# A nanobody on the helices and strand of HybE

The nanobody covers a patch of HybE, a [NiFe]-hydrogenase assembly chaperone from Pseudomonadota, where a short strand is flanked by an N-terminal helix and a helix from later in the chain. Every outcome here is computed from predicted structures, and nothing is measured.

Target sequence: MNSDSPDLCATRVASLFERIHREQMAGLPLLNNDLSVTTLGFQEFEGRIQGMLITPWMMALLRFPGPQDDWHTQALGSKHMIAFPSGTYRFLINVVDELGVCQMHSLHSPMHRFANQAAAVAEAQSFMDKLLVTPPGGVHYDPVDEELLGKIMRGEKVPEMDKDGNFRQPPPPRSSESNPSLTETT

Starting nanobody: QVQLVESGGGSVQAGGSLRLSCAASGSTSRVKAYGWFRQAPGKEREGVAALRPKDGSTYYANSVKGRFTVSLDNAKNTVYLQMNSLKPEDTALYYCAASIVYTFKILRPDNYQYWGQGTQVTVSA

Co-folded model of the target and the binder:
Amino acid sequence: MNSDSPDLCATRVASLFERIHREQMAGLPLLNNDLSVTTLGFQEFEGRIQGMLITPWMMALLRFPGPQDDWHTQALGSKHMIAFPSGTYRFLINVVDELGVCQMHSLHSPMHRFANQAAAVAEAQSFMDKLLVTPPGGVHYDPVDEELLGKIMRGEKVPEMDKDGNFRQPPPPRSSESNPSLTETT
Amino acid sequence: QVQLVESGGGSVQAGGSLRLSCAASGSTSRVKAYGWFRQAPGKEREGVAALRPKDGSTYYANSVKGRFTVSLDNAKNTVYLQMNSLKPEDTALYYCAASIVYTFKILRPDNYQYWGQGTQVTVSA
Repeated sequence: MNSDSPDLCATRVASLFERIHREQMAGLPLLNNDLSVTTLGFQEFEGRIQGMLITPWMMALLRFPGPQDDWHTQALGSKHMIAFPSGTYRFLINVVDELGVCQMHSLHSPMHRFANQAAAVAEAQSFMDKLLVTPPGGVHYDPVDEELLGKIMRGEKVPEMDKDGNFRQPPPPRSSESNPSLTETT
Repeated sequence: QVQLVESGGGSVQAGGSLRLSCAASGSTSRVKAYGWFRQAPGKEREGVAALRPKDGSTYYANSVKGRFTVSLDNAKNTVYLQMNSLKPEDTALYYCAASIVYTFKILRPDNYQYWGQGTQVTVSA
């Protein structure tokens, strides 16, 4: 992967996930069978290849290591905050057969919100069009949303949401890295 | 933003030939595939032929293999569909389309984001 062009990388990713779809995922109830495996927007950014993957079960931004990266030494599922002009996103280390180690940021899983392939492609294109563009008014970052996305990707329980999309937040744990008495004065 | 304009449609007797043209303009450097699609009255739009500009690879529906040829003139940004040995069942409105995504489902209409207005092909018995 690391010596490939963005286009060759996109082709290899699509080939692998088409095979995964056919051999491992076919018939599973989580699939949106109106979608097909596609790749979009593969490009080089800061010495690494990145691009969007659309499948019947997920939409994800993939990043592949450059020659100086040590991602092969990092634990599977370890979390990395990656800054782009549009914002900071949480990526998980993953190992994908034949592709090796990569970083993945899930935009959607499952994919049932998309009525058709055209809708899924439009969502992915909109994200890629904005990824390297600083938005008006600056960049927003919310650590709670990142933790929630991580839990969803791992299949862990998530807090209930109110009508406005806000979570019920538990109190900060007293066993955190911070001094509990200092935390209580705020 | 890709604009596509088809031309070359018309009427022909069975066994005849036609050549369709599709002039592409705008952001054509981002196009990963050009496709030809057709829609007969009362039927769904179906893929006919496709071409990848990067390497010139071509793809055909089984119903047209050996009879139809898709090609690209890079200098003119024009996609052609040469249709030989035409049959009455080839009668349809033919569309040119462009895709900005990579997929193995290259003959599926829902993988194409930009479409022309269509040109009619009528094949009489």

Numbering runs sequentially along each chain, with no antibody scheme, and all mutations are in the binder. Each mutant is built on and compared with the incumbent, the best design so far.

At the start, the binder's CDR3 loop lies along target residues V37 to L40 and touches both helices. Its K32 in CDR1 and K54 in CDR2 each form a salt bridge with target D7.

## CDR3 and the N-terminal helix

The predicted effect of Y102H+F104Y is much weaker binding. In the incumbent's CDR3, Y102 rests against target T11 and A14 and shares a backbone hydrogen bond with target T39, while F104 covers target A14, S15 and E18. The mutant cannot be placed reliably. More polar rings may suit this helix face poorly, but the two mutations cannot be judged separately.

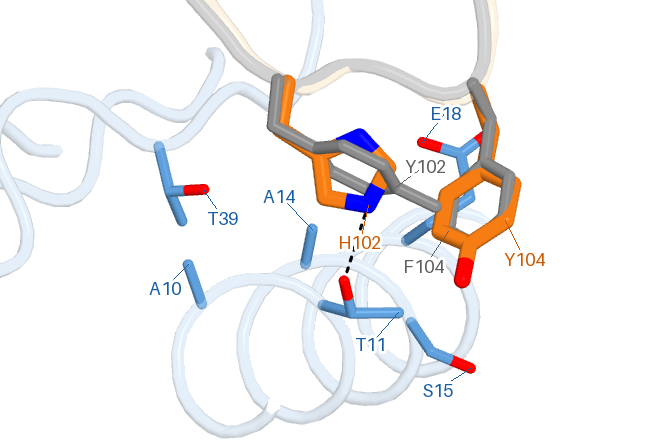
Y102H+F104Y near target T11, A14, S15 and E18, with old side chains gray, new ones orange and target residues blue. Throughout, dashed lines are the polar contacts of just the one model drawn; a bond that most other predictions lack is treated as absent in the text.

For K32Y+N111D, the predicted effect is unfavorable for binding. Y32 touches and hydrogen-bonds to target D7 but cannot form lysine's salt bridge. In CDR3, D111 keeps asparagine's hydrogen bond to target Q117. Elsewhere, binder I100, T103 and K105 lose their respective contacts with target L40, V37 and E18, so the cost may be spread along the loop.

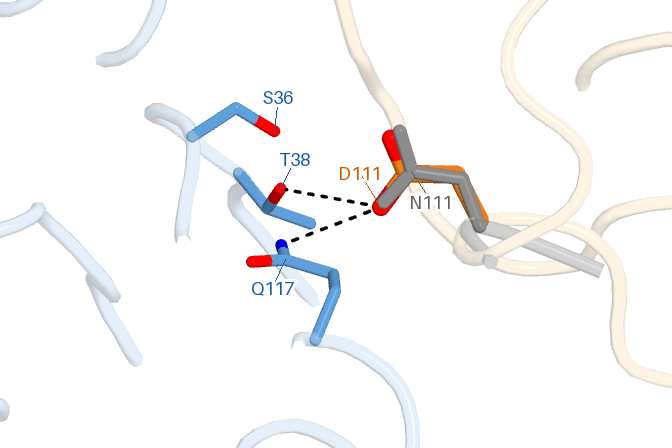
N111D beside target S36, T38 and Q117.

I100V+T103S is expected to disfavor complex formation, and strongly. In CDR3, I100 lies against target L40 and Q125, while T103 touches target T38 and hydrogen-bonds to the backbone of target V37. Each mutation removes just one carbon, yet no dependable pose emerges. Close packing may matter at one or both positions.

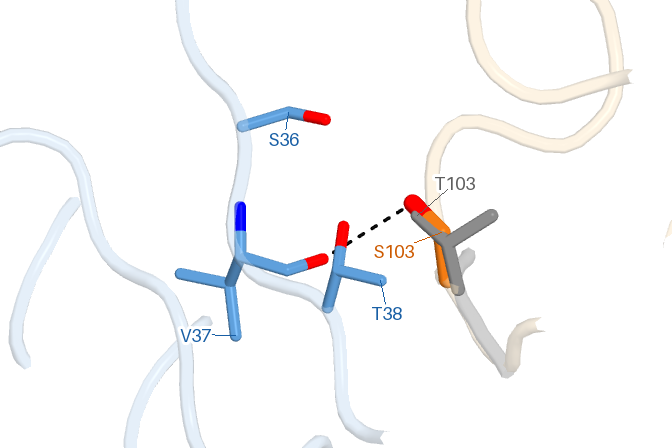
T103S beside target S36, V37 and T38.

The Y102R substitution is predicted to reduce affinity sharply. Tyrosine's ring lies on target T11 and A14, whereas the arginine mutant has no convincing placement. Those small target side chains offer methyl groups, probably a poor setting for a long, charged residue.

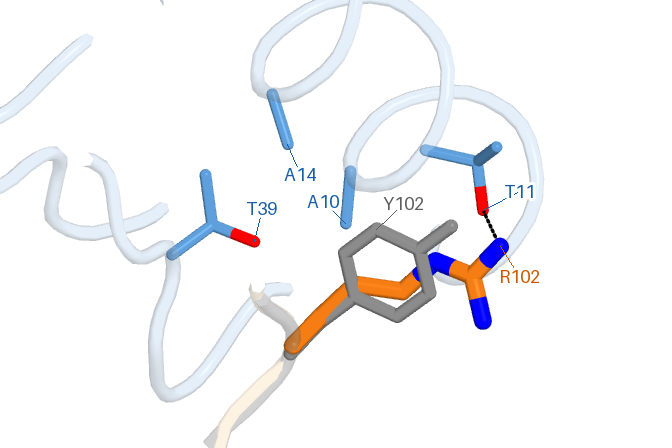
Y102R with target A10, T11, A14 and T39.

The expected effect of K32R+F104K is that binding gets weaker. R32 only grazes target D7, where lysine forms a salt bridge. K104 keeps phenylalanine's contact with target S15 but loses A14 and E18, forming no salt bridge despite the nearby acid. Either change could be responsible.

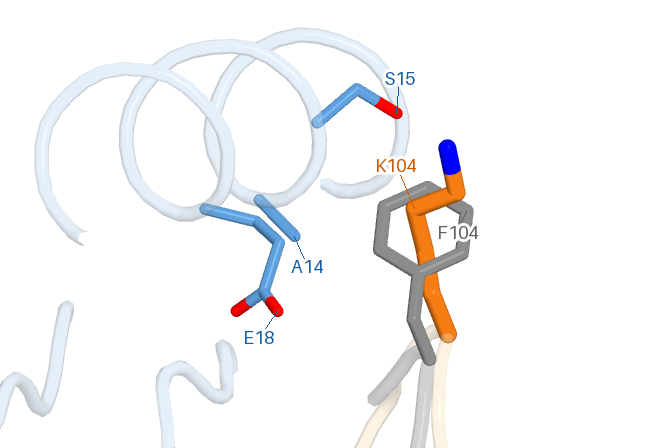
F104K against target A14, S15 and E18.

For K32R+K54L, the computed effect is favorable for binding, and this mutant becomes the incumbent. Here R32 keeps the salt bridge to target D7, while L54 gives up its own but still rests against that residue. One positive partner may be enough for this aspartate, though neither mutation can take the credit alone.

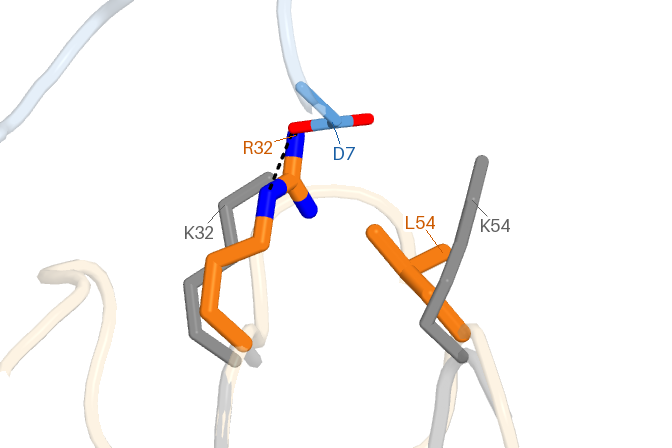
K32R+K54L around target D7.

## The center and edges of the patch

Y102N is predicted to disfavor complex formation by a wide margin. N102 keeps the backbone hydrogen bond to target T39 and settles against that residue, losing tyrosine's packing with target T11 and A14. Binder F104 also loses target E18. The backbone bond apparently cannot make up for poorer contact with the helix.

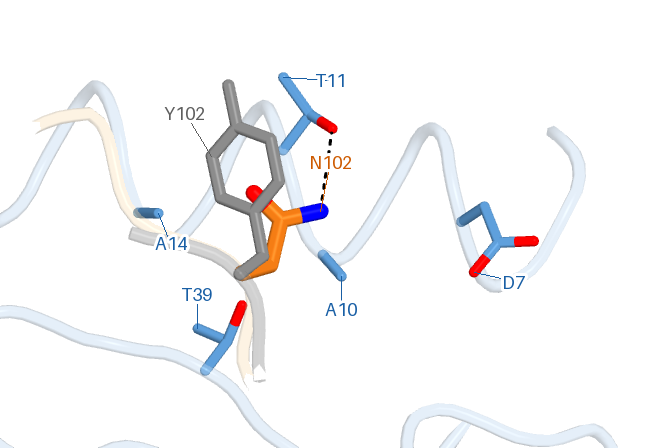
Y102N among target T11, A14 and T39.

The R32L+R108P substitutions are expected to reduce affinity greatly. They replace the arginine that pairs with target D7 and a CDR3 arginine that hydrogen-bonds to the backbone of target D34. No reliable pose results. Neither new side chain can make such bonds, and proline may also distort the loop.

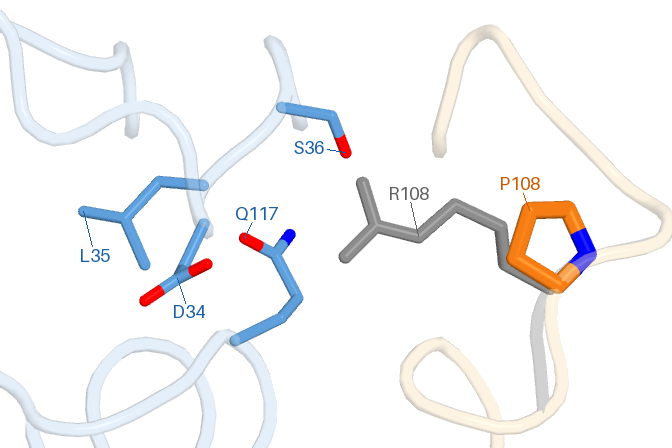
R108P, laid onto the earlier design's pose, near target D34, L35, S36 and Q117.

The computed effect of Y114V is weaker binding. Y114, at the end of CDR3, only brushes target Q125, and valine makes no consistent contact. The contacts do not explain this loss.

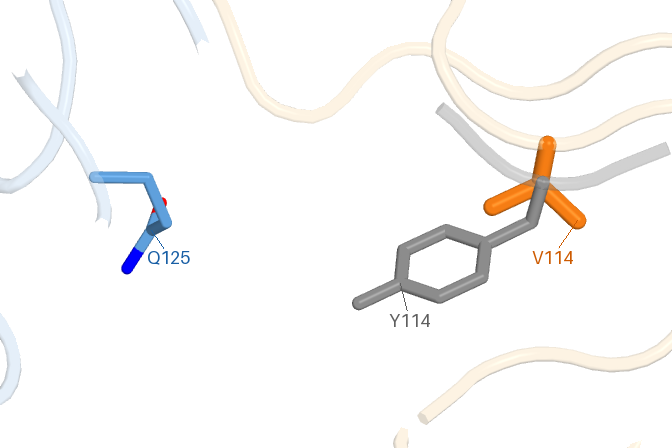
Y114V near target Q125.

For Y102I, the modelled effect is favorable for binding, so it joins K32R and K54L in the incumbent. Isoleucine keeps the packing with target T11 and the backbone bond to target T39, though it loses target A14. Binder R32 gains packing against target D7, and binder N111 gains a hydrogen bond to target S36. A compact hydrophobic side chain may satisfy the helix while letting the surrounding loops settle closer.

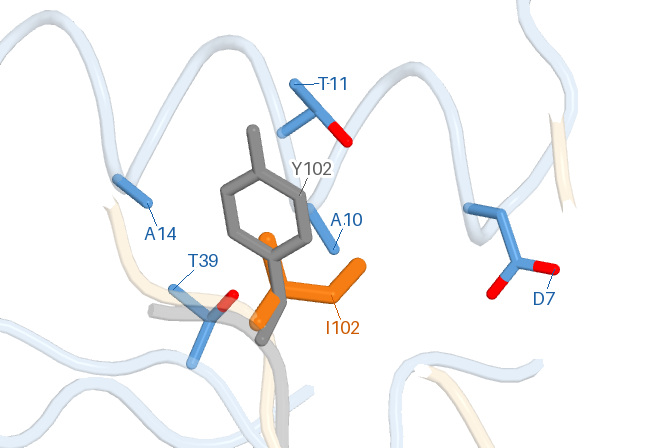
Y102I among target A10, T11, A14 and T39.

## The helices and their acidic residues

R32N is expected to disfavor complex formation severely. Arginine lies against target D7 and forms a salt bridge with it, while the shorter, neutral asparagine scarcely reaches it. Binder I102 also loses its packing with target T11.

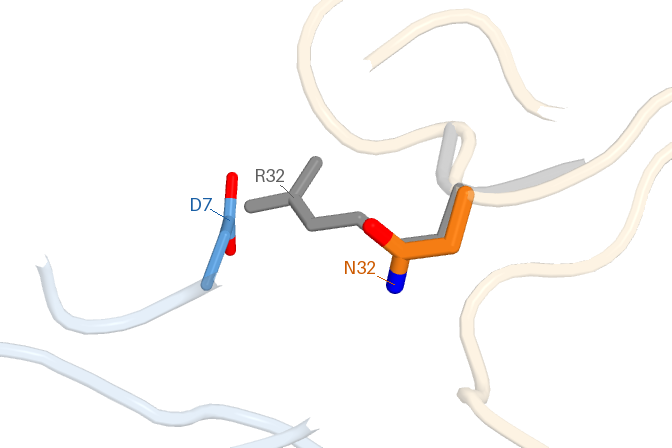
R32N beside target D7.

The R32L substitution is predicted to lower affinity steeply. Leucine hardly meets target D7, and binder I100 loses target L40. Since polar and hydrophobic replacements both fare badly, position 32 probably needs arginine's positive charge, its reach, or both.

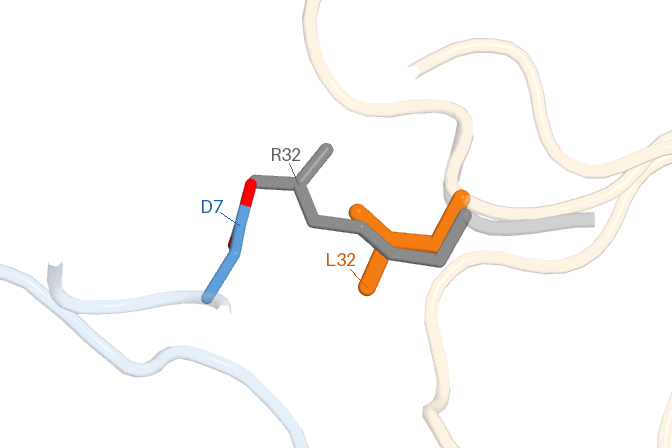
R32L beside target D7.

The expected effect of F104Q is that binding gets neither stronger nor weaker, and the incumbent keeps F104. By now the ring covers target T11, A14 and S15, whereas glutamine lies against target S15 and E18. One set of contacts seems to substitute for the other, so a ring appears optional here.

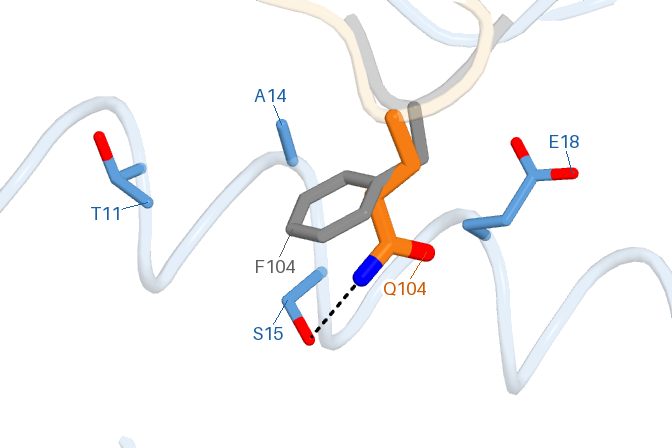
F104Q with target T11, A14, S15 and E18.

For R30T, the predicted effect is neutral for binding, and the mutation is not kept. R30 in CDR1 only skims target Q125 and D129 on the later helix, and threonine has no lasting contact. There seems to be little to lose in this incumbent.

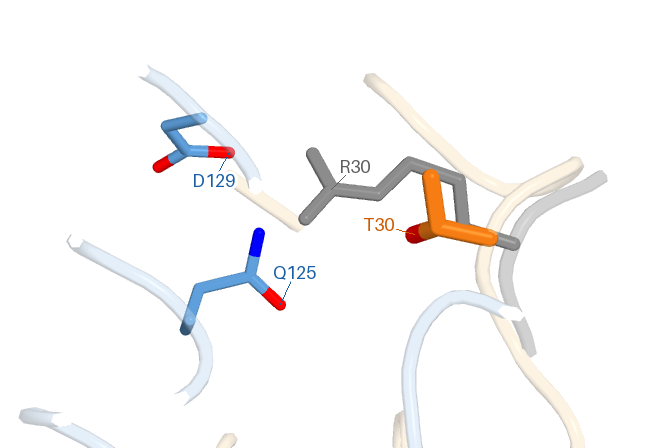
R30T near target Q125 and D129.

## The strand and its flanking helices

As modelled, V101Q+D110Y heavily disfavors complex formation. In CDR3, V101 nestles among target T38, L40 and V121, and D110 touches target Q117. The mutant yields no trustworthy pose. A polar amide in a largely hydrophobic niche could be responsible, as could the bulky ring at 110.

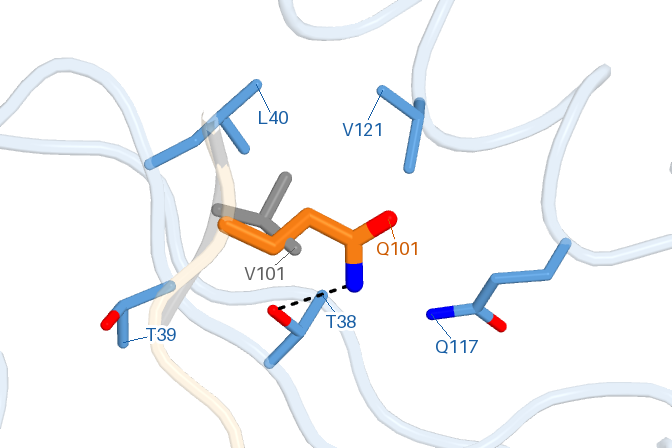
V101Q among target T38, L40 and V121.

The L54Y substitution is predicted to enhance affinity and is carried into the incumbent. Like leucine, tyrosine rests against target D7, and it adds a hydrogen bond to target T11. This extra hold of CDR2 on the helix plausibly explains the gain.

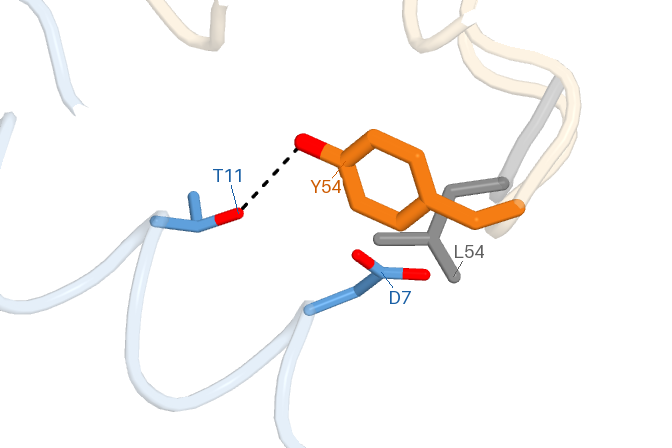
L54Y beside target D7 and T11.

The predicted effect of V101I+K105N is far weaker binding. I101 retains valine's contacts with target T38, L40 and V121. Further along CDR3, N105 loses lysine's salt bridge to target E18 and only brushes that residue and target S36. The lost charge pair is the more visible explanation, but crowding by isoleucine cannot be excluded.

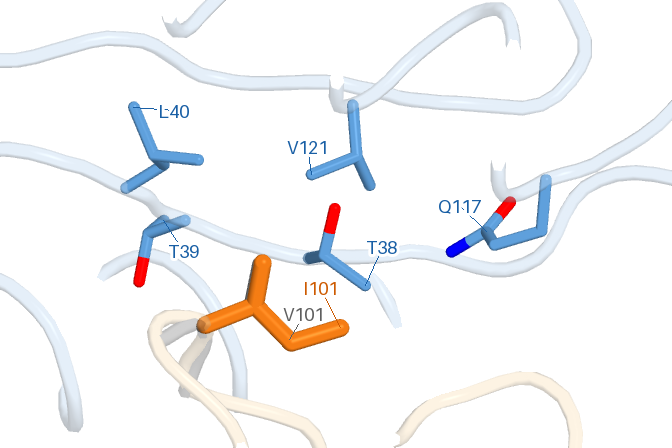
V101I among target T38, L40 and V121.

## The whole interface

The best design overall is K32R+K54Y+Y102I. It has a confidently modelled interface and is predicted to bind far better than the starting nanobody. In this model, binder I102 also touches target A10, and binder R30 forms a salt bridge with target D129.

Final nanobody: QVQLVESGGGSVQAGGSLRLSCAASGSTSRVRAYGWFRQAPGKEREGVAALRPYDGSTYYANSVKGRFTVSLDNAKNTVYLQMNSLKPEDTALYYCAASIVITFKILRPDNYQYWGQGTQVTVSA

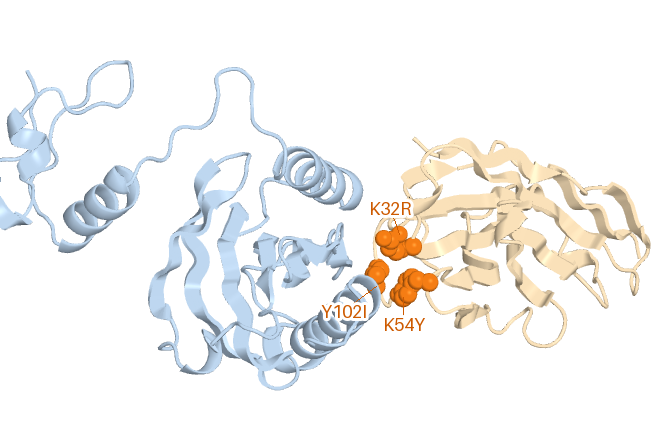
The final complex, with the target pale blue, the binder pale orange and side chains that differ from the start as orange spheres.

Against the N-terminal helix, the predictions favor a long, positive side chain at binder position 32 to pair with target D7, and a tyrosine at 54 that spans target D7 and T11. At 102 they favor a hydrophobic side chain against target T11, with isoleucine the best of those tried, while the backbone bonds to target T39.

They also favor keeping binder I100, V101 and T103 along the target strand and binder K105 opposite target E18, although that evidence comes from paired mutations. Binder Y114 is worth retaining despite its scant contact. Positions 30 and 104 look more forgiving, accepting threonine and glutamine respectively.

The clearest changes to avoid, according to the predictions, are shorter neutral residues at 32 and charged or small polar residues at 102.